The target is a short-chain dehydrogenase/reductase (SDR) from core chlorophytes, possibly a single domain of it: MQLRKRCTLQVAWLHFEQRVKVNLTAAFLLTEVLAPLMPPGDASVIHISSTRALQSEPNSEGYGAAKAGLVGLTHAQAASLAGVARVNCVCPGWIDTSGDAASLRPEDHAWHWTGSVGRPEDVAEIVAFLADGARSRFITGQQFVVDGGVSRRMTYPE

The starting design is an 88-residue minibinder: MSSSPFFQLEREPGGRVILVIAGDGPLPSLDEPPDVDAYLNGESPEPPPPVEPDPDDSEEVREIYRRANAAALEQFRAMRELRALDRL

Modelled complex:
Amino acid sequence: MQLRKRCTLQVAWLHFEQRVKVNLTAAFLLTEVLAPLMPPGDASVIHISSTRALQSEPNSEGYGAAKAGLVGLTHAQAASLAGVARVNCVCPGWIDTSGDAASLRPEDHAWHWTGSVGRPEDVAEIVAFLADGARSRFITGQQFVVDGGVSRRMTYPE
Amino acid sequence: MSSSPFFQLEREPGGRVILVIAGDGPLPSLDEPPDVDAYLNGESPEPPPPVEPDPDDSEEVREIYRRANAAALEQFRAMRELRALDRL
Repeated sequence: MQLRKRCTLQVAWLHFEQRVKVNLTAAFLLTEVLAPLMPPGDASVIHISSTRALQSEPNSEGYGAAKAGLVGLTHAQAASLAGVARVNCVCPGWIDTSGDAASLRPEDHAWHWTGSVGRPEDVAEIVAFLADGARSRFITGQQFVVDGGVSRRMTYPE
Repeated sequence: MSSSPFFQLEREPGGRVILVIAGDGPLPSLDEPPDVDAYLNGESPEPPPPVEPDPDDSEEVREIYRRANAAALEQFRAMRELRALDRL
């Protein structure tokens, strides 16, 4: 067991509040403010959540709560914007945004049942699909996990 | 498509509106991916540039953009506070 540095209650509380503000409250507020630009029709709202809505590591309560909260916000907004916009969320797993393939090891790729760590285009393609009413008109209120199967993997203690 | 580190907005002819919201900072867009490494590492000290309306948009639409840009600015300020807290 690894001992972790303790935080004061005030620091932990403020960190939690700011994480929720950045990752959840802002998504609600931006949608509310921009909704008047959405005439009845083929509007599409896509929230970028995370597999951290479903899986956690220590000391991530604010992040996990905010990302899971986006799943709930998604279907609540889908209901409120019925007839105006479809609302969906994407939950990416590990996406390599470094631009440096040498930073990844073969076992990092092999951890993914699809054969590799995710790339930015793996997220962009699902976003484009959900944005396209001709392709996704019957899809709203849903979450889409894009993680190469990692969150479905059973993990055992060593 | 109008974009910022926190959201991407596209308004198409015929009324189609696409809004993508990424609170962690930008994910690559289909057109012009942002510099995610600088952003994730807290090396983006400046607020996001405002998302601009079309030149001939009405005053009502321009006000909506101003409100959206103000919301994005508040999100940026909250992220800066998080970075400061993470350094404690």

The site has two parts. The binder's second strand pairs with the target strand running from Ser44 to Ile48, while its second helix lies along a helical stretch of the target, from around Leu14 to Leu37. All structures and binding outcomes here are model predictions, not measurements. Each mutant is compared with the parent, the best design up to that point.

## Mutant 1: Ile21 and Leu82

With alanine in place of Ile21 and glutamate in place of Leu82, the binder is far less likely to bind, by the model. The parent's strand residue Ile21 rests on target Ala27 and Leu30, and its helix residue Leu82 on target His15, Gln18, Arg19 and Val22. The mutant has no reliable pose. Shrinking one nonpolar anchor or charging the other could each be responsible.

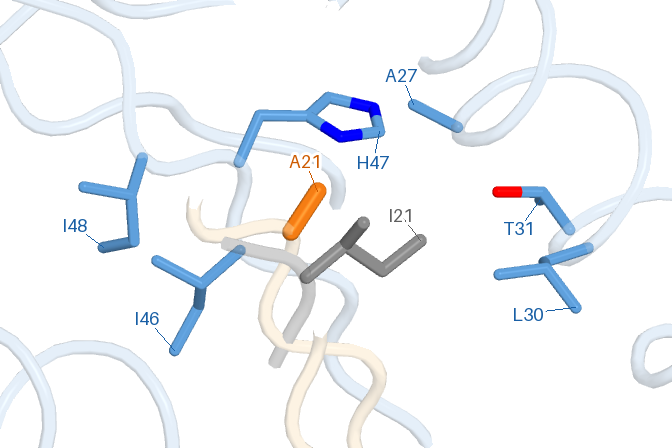
Alanine in place of Ile21 near target Ala27 and Leu30, with the old side chain gray, the new one orange and target residues blue. In every panel, a dashed line is a polar contact in that particular model; a bond that most other predictions lack is treated as absent in the text.

## Mutant 2: Pro28 and Leu82

Glutamine in place of Pro28, with arginine in place of Leu82, is computed to be strongly unfavorable. The parent's loop residue Pro28 touches target Pro120, but again the mutant cannot be placed with confidence. Position 82 may dislike either charge, though neither is tested alone.

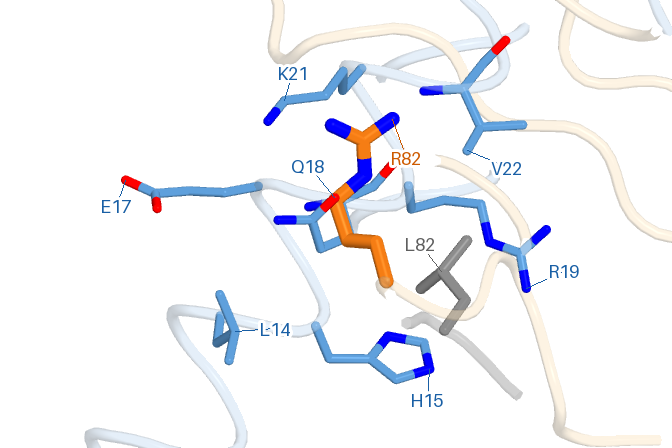
Arginine in place of Leu82, overlaid on the parent's pose, near target His15, Gln18, Arg19 and Val22.

## Mutant 3: Val51 and Ala71

Isoleucine in place of Val51 and leucine in place of Ala71 are together predicted to be helpful. Loop position 51 makes no lasting contact either way. On the helix, Leu71 keeps alanine's contacts with target Leu29 and Leu30 and also reaches Val33. Fuller coverage of this greasy patch is a plausible cause, although the swaps are not separated. This mutant becomes the parent.

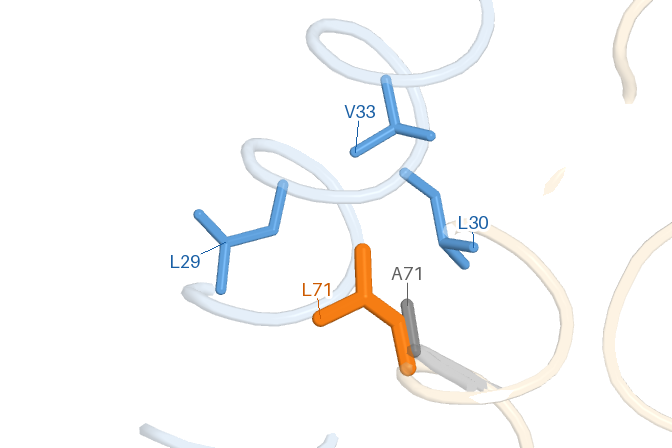
Leucine in place of Ala71, beside target Leu29, Leu30 and Val33.

## Mutant 4: Val17

The calculation disfavors proline in place of Val17. Valine touches target Met38 and Pro39 and forms backbone hydrogen bonds with Asp42 and Ser44. Proline keeps Met38 and Ser44 and adds Ala43, but loses Pro39 and Asp42. Its missing backbone NH probably weakens the strand pairing.

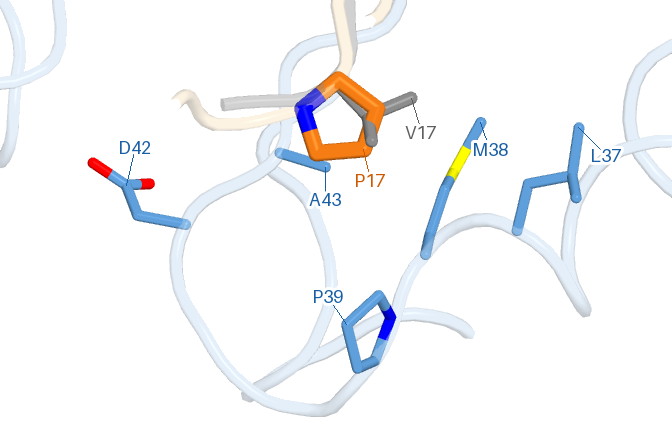
Proline in place of Val17, near target Met38, Pro39, Asp42 and Ala43.

## Mutant 5: Val17 and Leu71

Asparagine in place of Val17, combined with threonine in place of Leu71, is predicted to be harmful. Asn17 preserves valine's contacts, whereas the shorter Thr71 no longer reaches target Val33. That fits a need for nonpolar length at position 71, though asparagine may also suit the strand poorly.

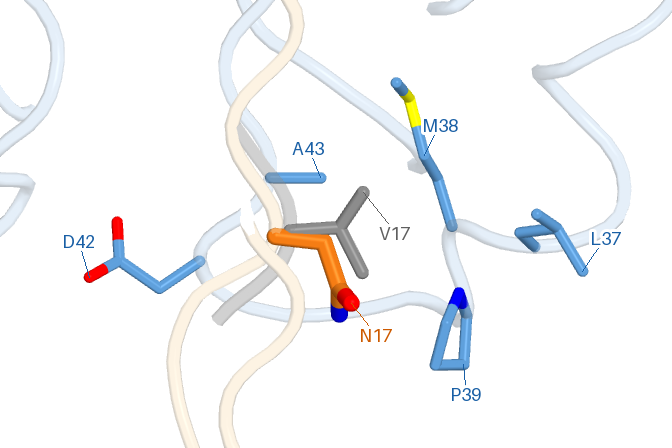
Asparagine in place of Val17, near target Met38, Pro39 and Asp42.

## Mutant 6: Arg67 and Glu81

Glutamine in place of Arg67 and alanine in place of Glu81 are predicted to be harmless, with no clear gain. On the helix, Gln67 settles against target Val33, which arginine only grazes, while Ala81 gives up a hydrogen bond to target Gln18. That bond seems dispensable, unless the effects cancel. The parent stays.

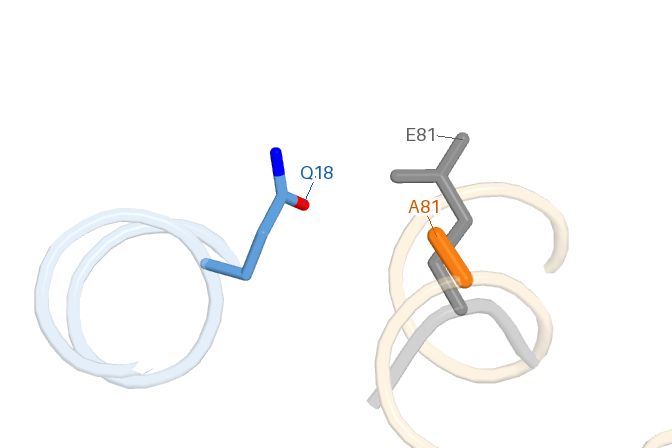
Alanine in place of Glu81, near target Gln18.

## Mutant 7: Leu19

Serine in place of Leu19 is computed to be unfavorable. Leucine sits against target Leu34, Met38 and Val45, with its backbone bonded to Ser44 and Ile46. Serine merely brushes Ser44 and Ala131, and the backbone bonds vanish both here and at binder Val17. The buried side chain apparently holds the strands together.

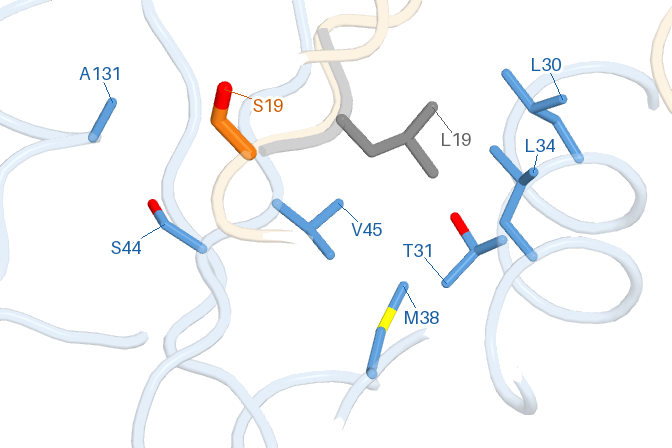
Serine in place of Leu19, near target Leu34, Met38, Ser44 and Val45.

## Mutant 8: Leu82 and Asp86

By the model, phenylalanine in place of Leu82 and leucine in place of Asp86 leave the binder less likely to bind. The ring gains target Leu14 but loses Arg19 and Val22. Leu86 cannot reproduce aspartate's hydrogen bond to target His15 or its salt bridge with Arg19. Either loss could matter.

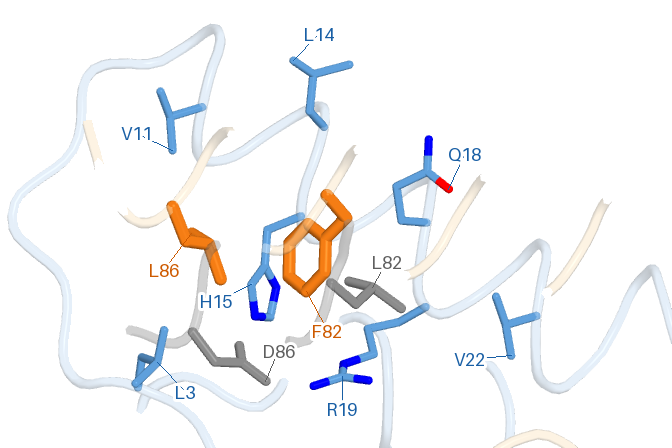
Phenylalanine in place of Leu82 and leucine in place of Asp86, near target Leu14, His15 and Arg19.

## Mutant 9: Val20 and Tyr65

The calculation strongly disfavors threonine in place of Val20 together with serine in place of Tyr65. On the strand, Thr20 keeps target Ile48 but loses Val127; on the helix, Ser65 drops a faint contact with target Leu37. Such small changes hardly explain the penalty, though a hydroxyl may sit badly among nonpolar neighbors.

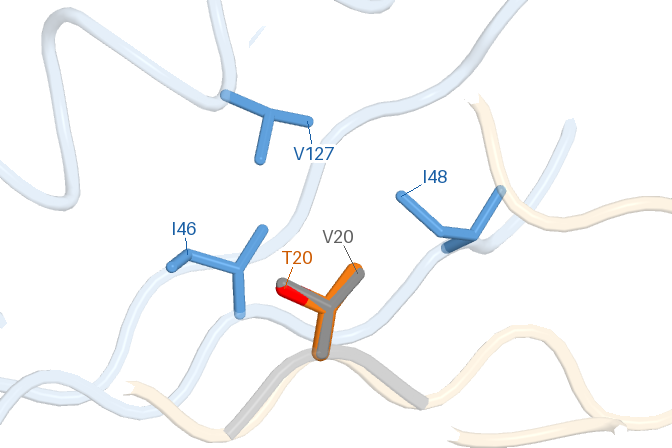
Threonine in place of Val20, near target Ile46, Ile48 and Val127.

## Mutant 10: Arg16

Histidine in place of Arg16 is computed to be neutral. Arginine, on the strand, only skims target Asp42, Ala131 and Asp132, while histidine hydrogen bonds to Asp42 and the backbone of Ala131. New polar bonds may gain little because they replace bonds to water. The swap is not kept.

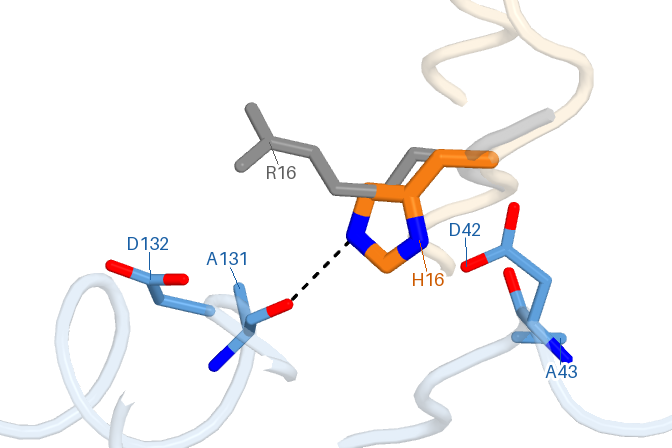
Histidine in place of Arg16, near target Asp42, Ala131 and Asp132.

## Mutant 11: Ala72

Leucine in place of Ala72 is favored by the calculation. Alanine has no stable contact from this helix position, but leucine reaches target Leu30, probably burying more of the patch beside binder Leu71. Binder Leu19 also gains target Thr31, and Ala22 a backbone hydrogen bond to target Lys67. This mutant is the new parent.

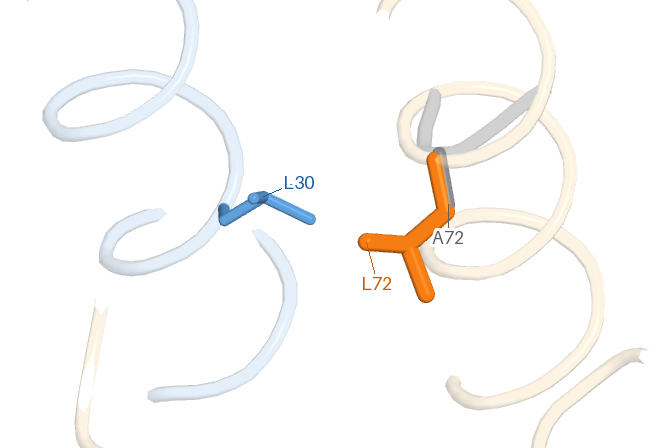
Leucine in place of Ala72, beside target Leu30.

## Mutant 12: Leu19 and Asp24

Serine in place of Leu19, now with valine in place of Asp24, is predicted to be very harmful. The pose shifts, and Ser19 again lacks leucine's nonpolar contacts and strand pairing. In the loop, Val24 still touches target Val22 and Asn23 but forfeits aspartate's salt bridge with Arg19 and hydrogen bonds to Asn23, which may deepen the penalty.

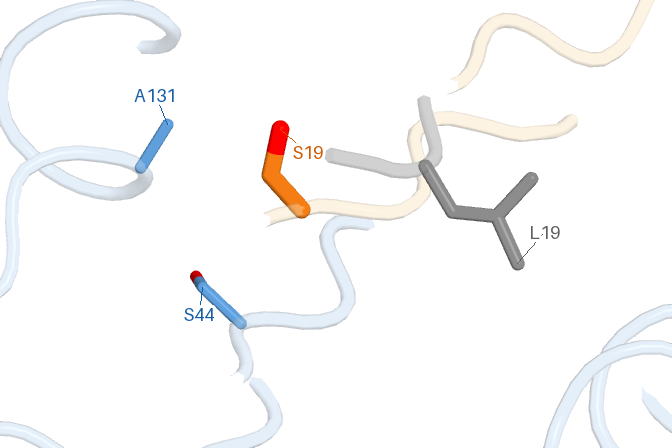
Serine in place of Leu19 near target Ser44 and Ala131, with the parent overlaid on the mutant's pose.

## Mutant 13: Leu19 and Pro28

Threonine in place of Leu19 plus isoleucine in place of Pro28 is computed to be highly unfavorable. Ile28 extends proline's contact with target Val123 to Ile48, Ala124 and Val127. Thr19, however, touches only target Ala131, and backbone bonds to Ser44, Ile46 and Ile48 disappear. As with serine, a small polar residue seems unable to anchor the strand.

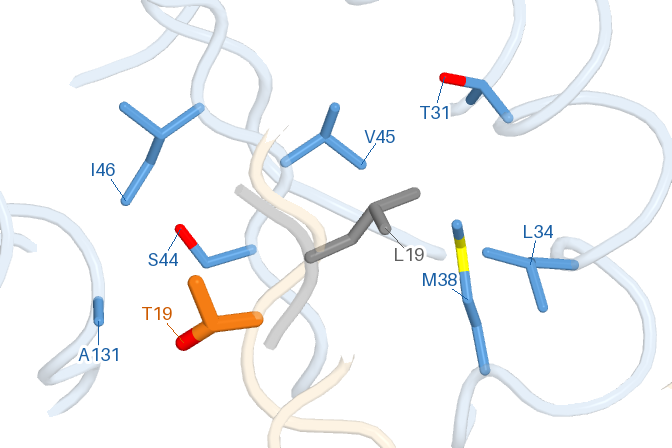
Threonine in place of Leu19, near target Leu34, Val45 and Ala131.

## Mutant 14: Leu9

Tryptophan in place of Leu9 makes the binder less likely to bind, by the model. From the first strand, it presses on target Leu34 and Leu37, which leucine scarcely meets. Yet binder Ile21 loses target Leu30 and binder Arg67 loses target Val33, suggesting that the ring displaces better packing.

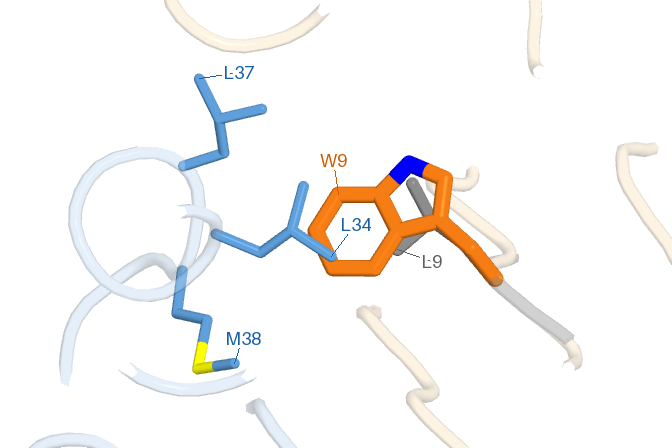
Tryptophan in place of Leu9, near target Leu34, Leu37 and Met38.

## Mutant 15: Leu9

Tyrosine in place of Leu9 is heavily disfavored by the calculation. It too gains target Leu34 and Leu37 while binder Ile21 loses target Leu30, so crowding is again plausible. The contacts do not show why it fares worse than tryptophan.

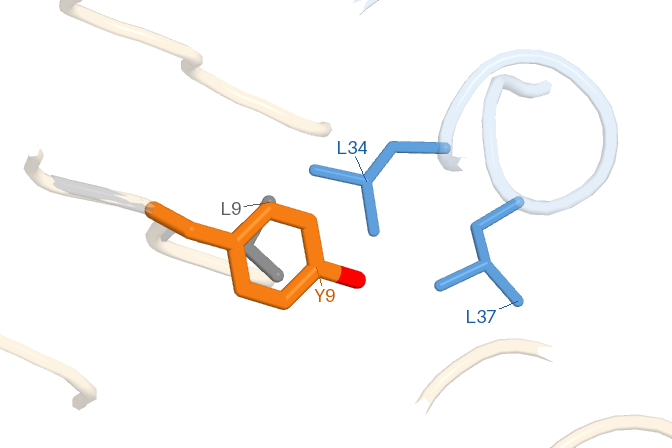
Tyrosine in place of Leu9, near target Leu34 and Leu37.

## Mutant 16: Val20 and Ala22

Tyrosine in place of Val20 and valine in place of Ala22 are predicted to be harmful. Tyr20 trades target Ile48 for Ile46 and Val127. The binder's Val22 still touches Ile48 but lacks alanine's backbone bond to target Lys67. Extra bulk at either position may disturb the end of the strand.

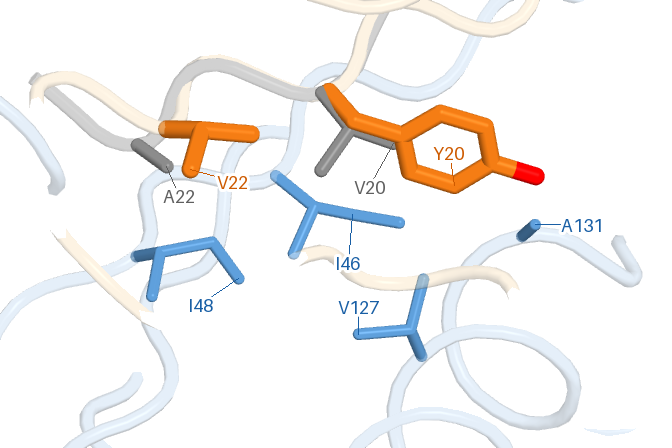
Tyrosine in place of Val20 and valine in place of Ala22, near target Ile46, Ile48 and Val127.

## The design and its target

Mutant 11 is the best overall, carrying Ile51, Leu71 and Leu72. It has a confidently predicted interface and is far more likely to bind than the start, by the model: MSSSPFFQLEREPGGRVILVIAGDGPLPSLDEPPDVDAYLNGESPEPPPPIEPDPDDSEEVREIYRRANALLLEQFRAMRELRALDRL

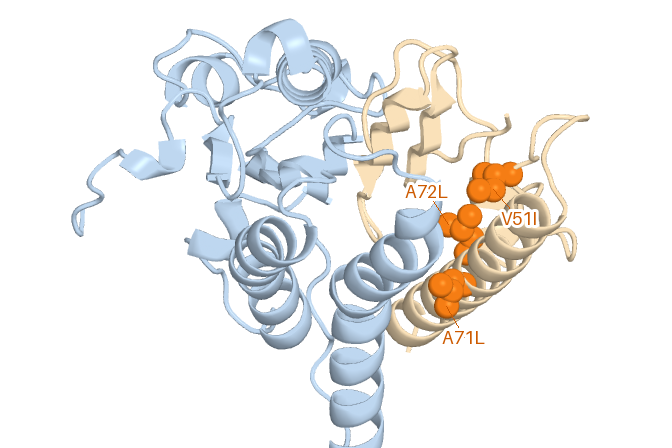
The final complex, with the target pale blue, the binder pale orange and side chains differing from the start as orange spheres.

The predictions favor a binder strand paired with target Ser44 to Ile48 and anchored by Leu19, alongside a helix whose Leu71 and Leu72 cover target Leu29, Leu30 and Val33. Evidence from paired swaps also supports keeping aliphatic Val20, Ile21 and Leu82, and acidic Asp24 and Asp86 near target Arg19. Binder positions 16, 67 and 81 appear tolerant.

The calculation disfavors small polar residues at binder position 19, proline at 17, aromatic rings at 9 and, less certainly, charge at 82. Added contacts seem to pay when they extend the nonpolar patch and leave the existing anchors in place.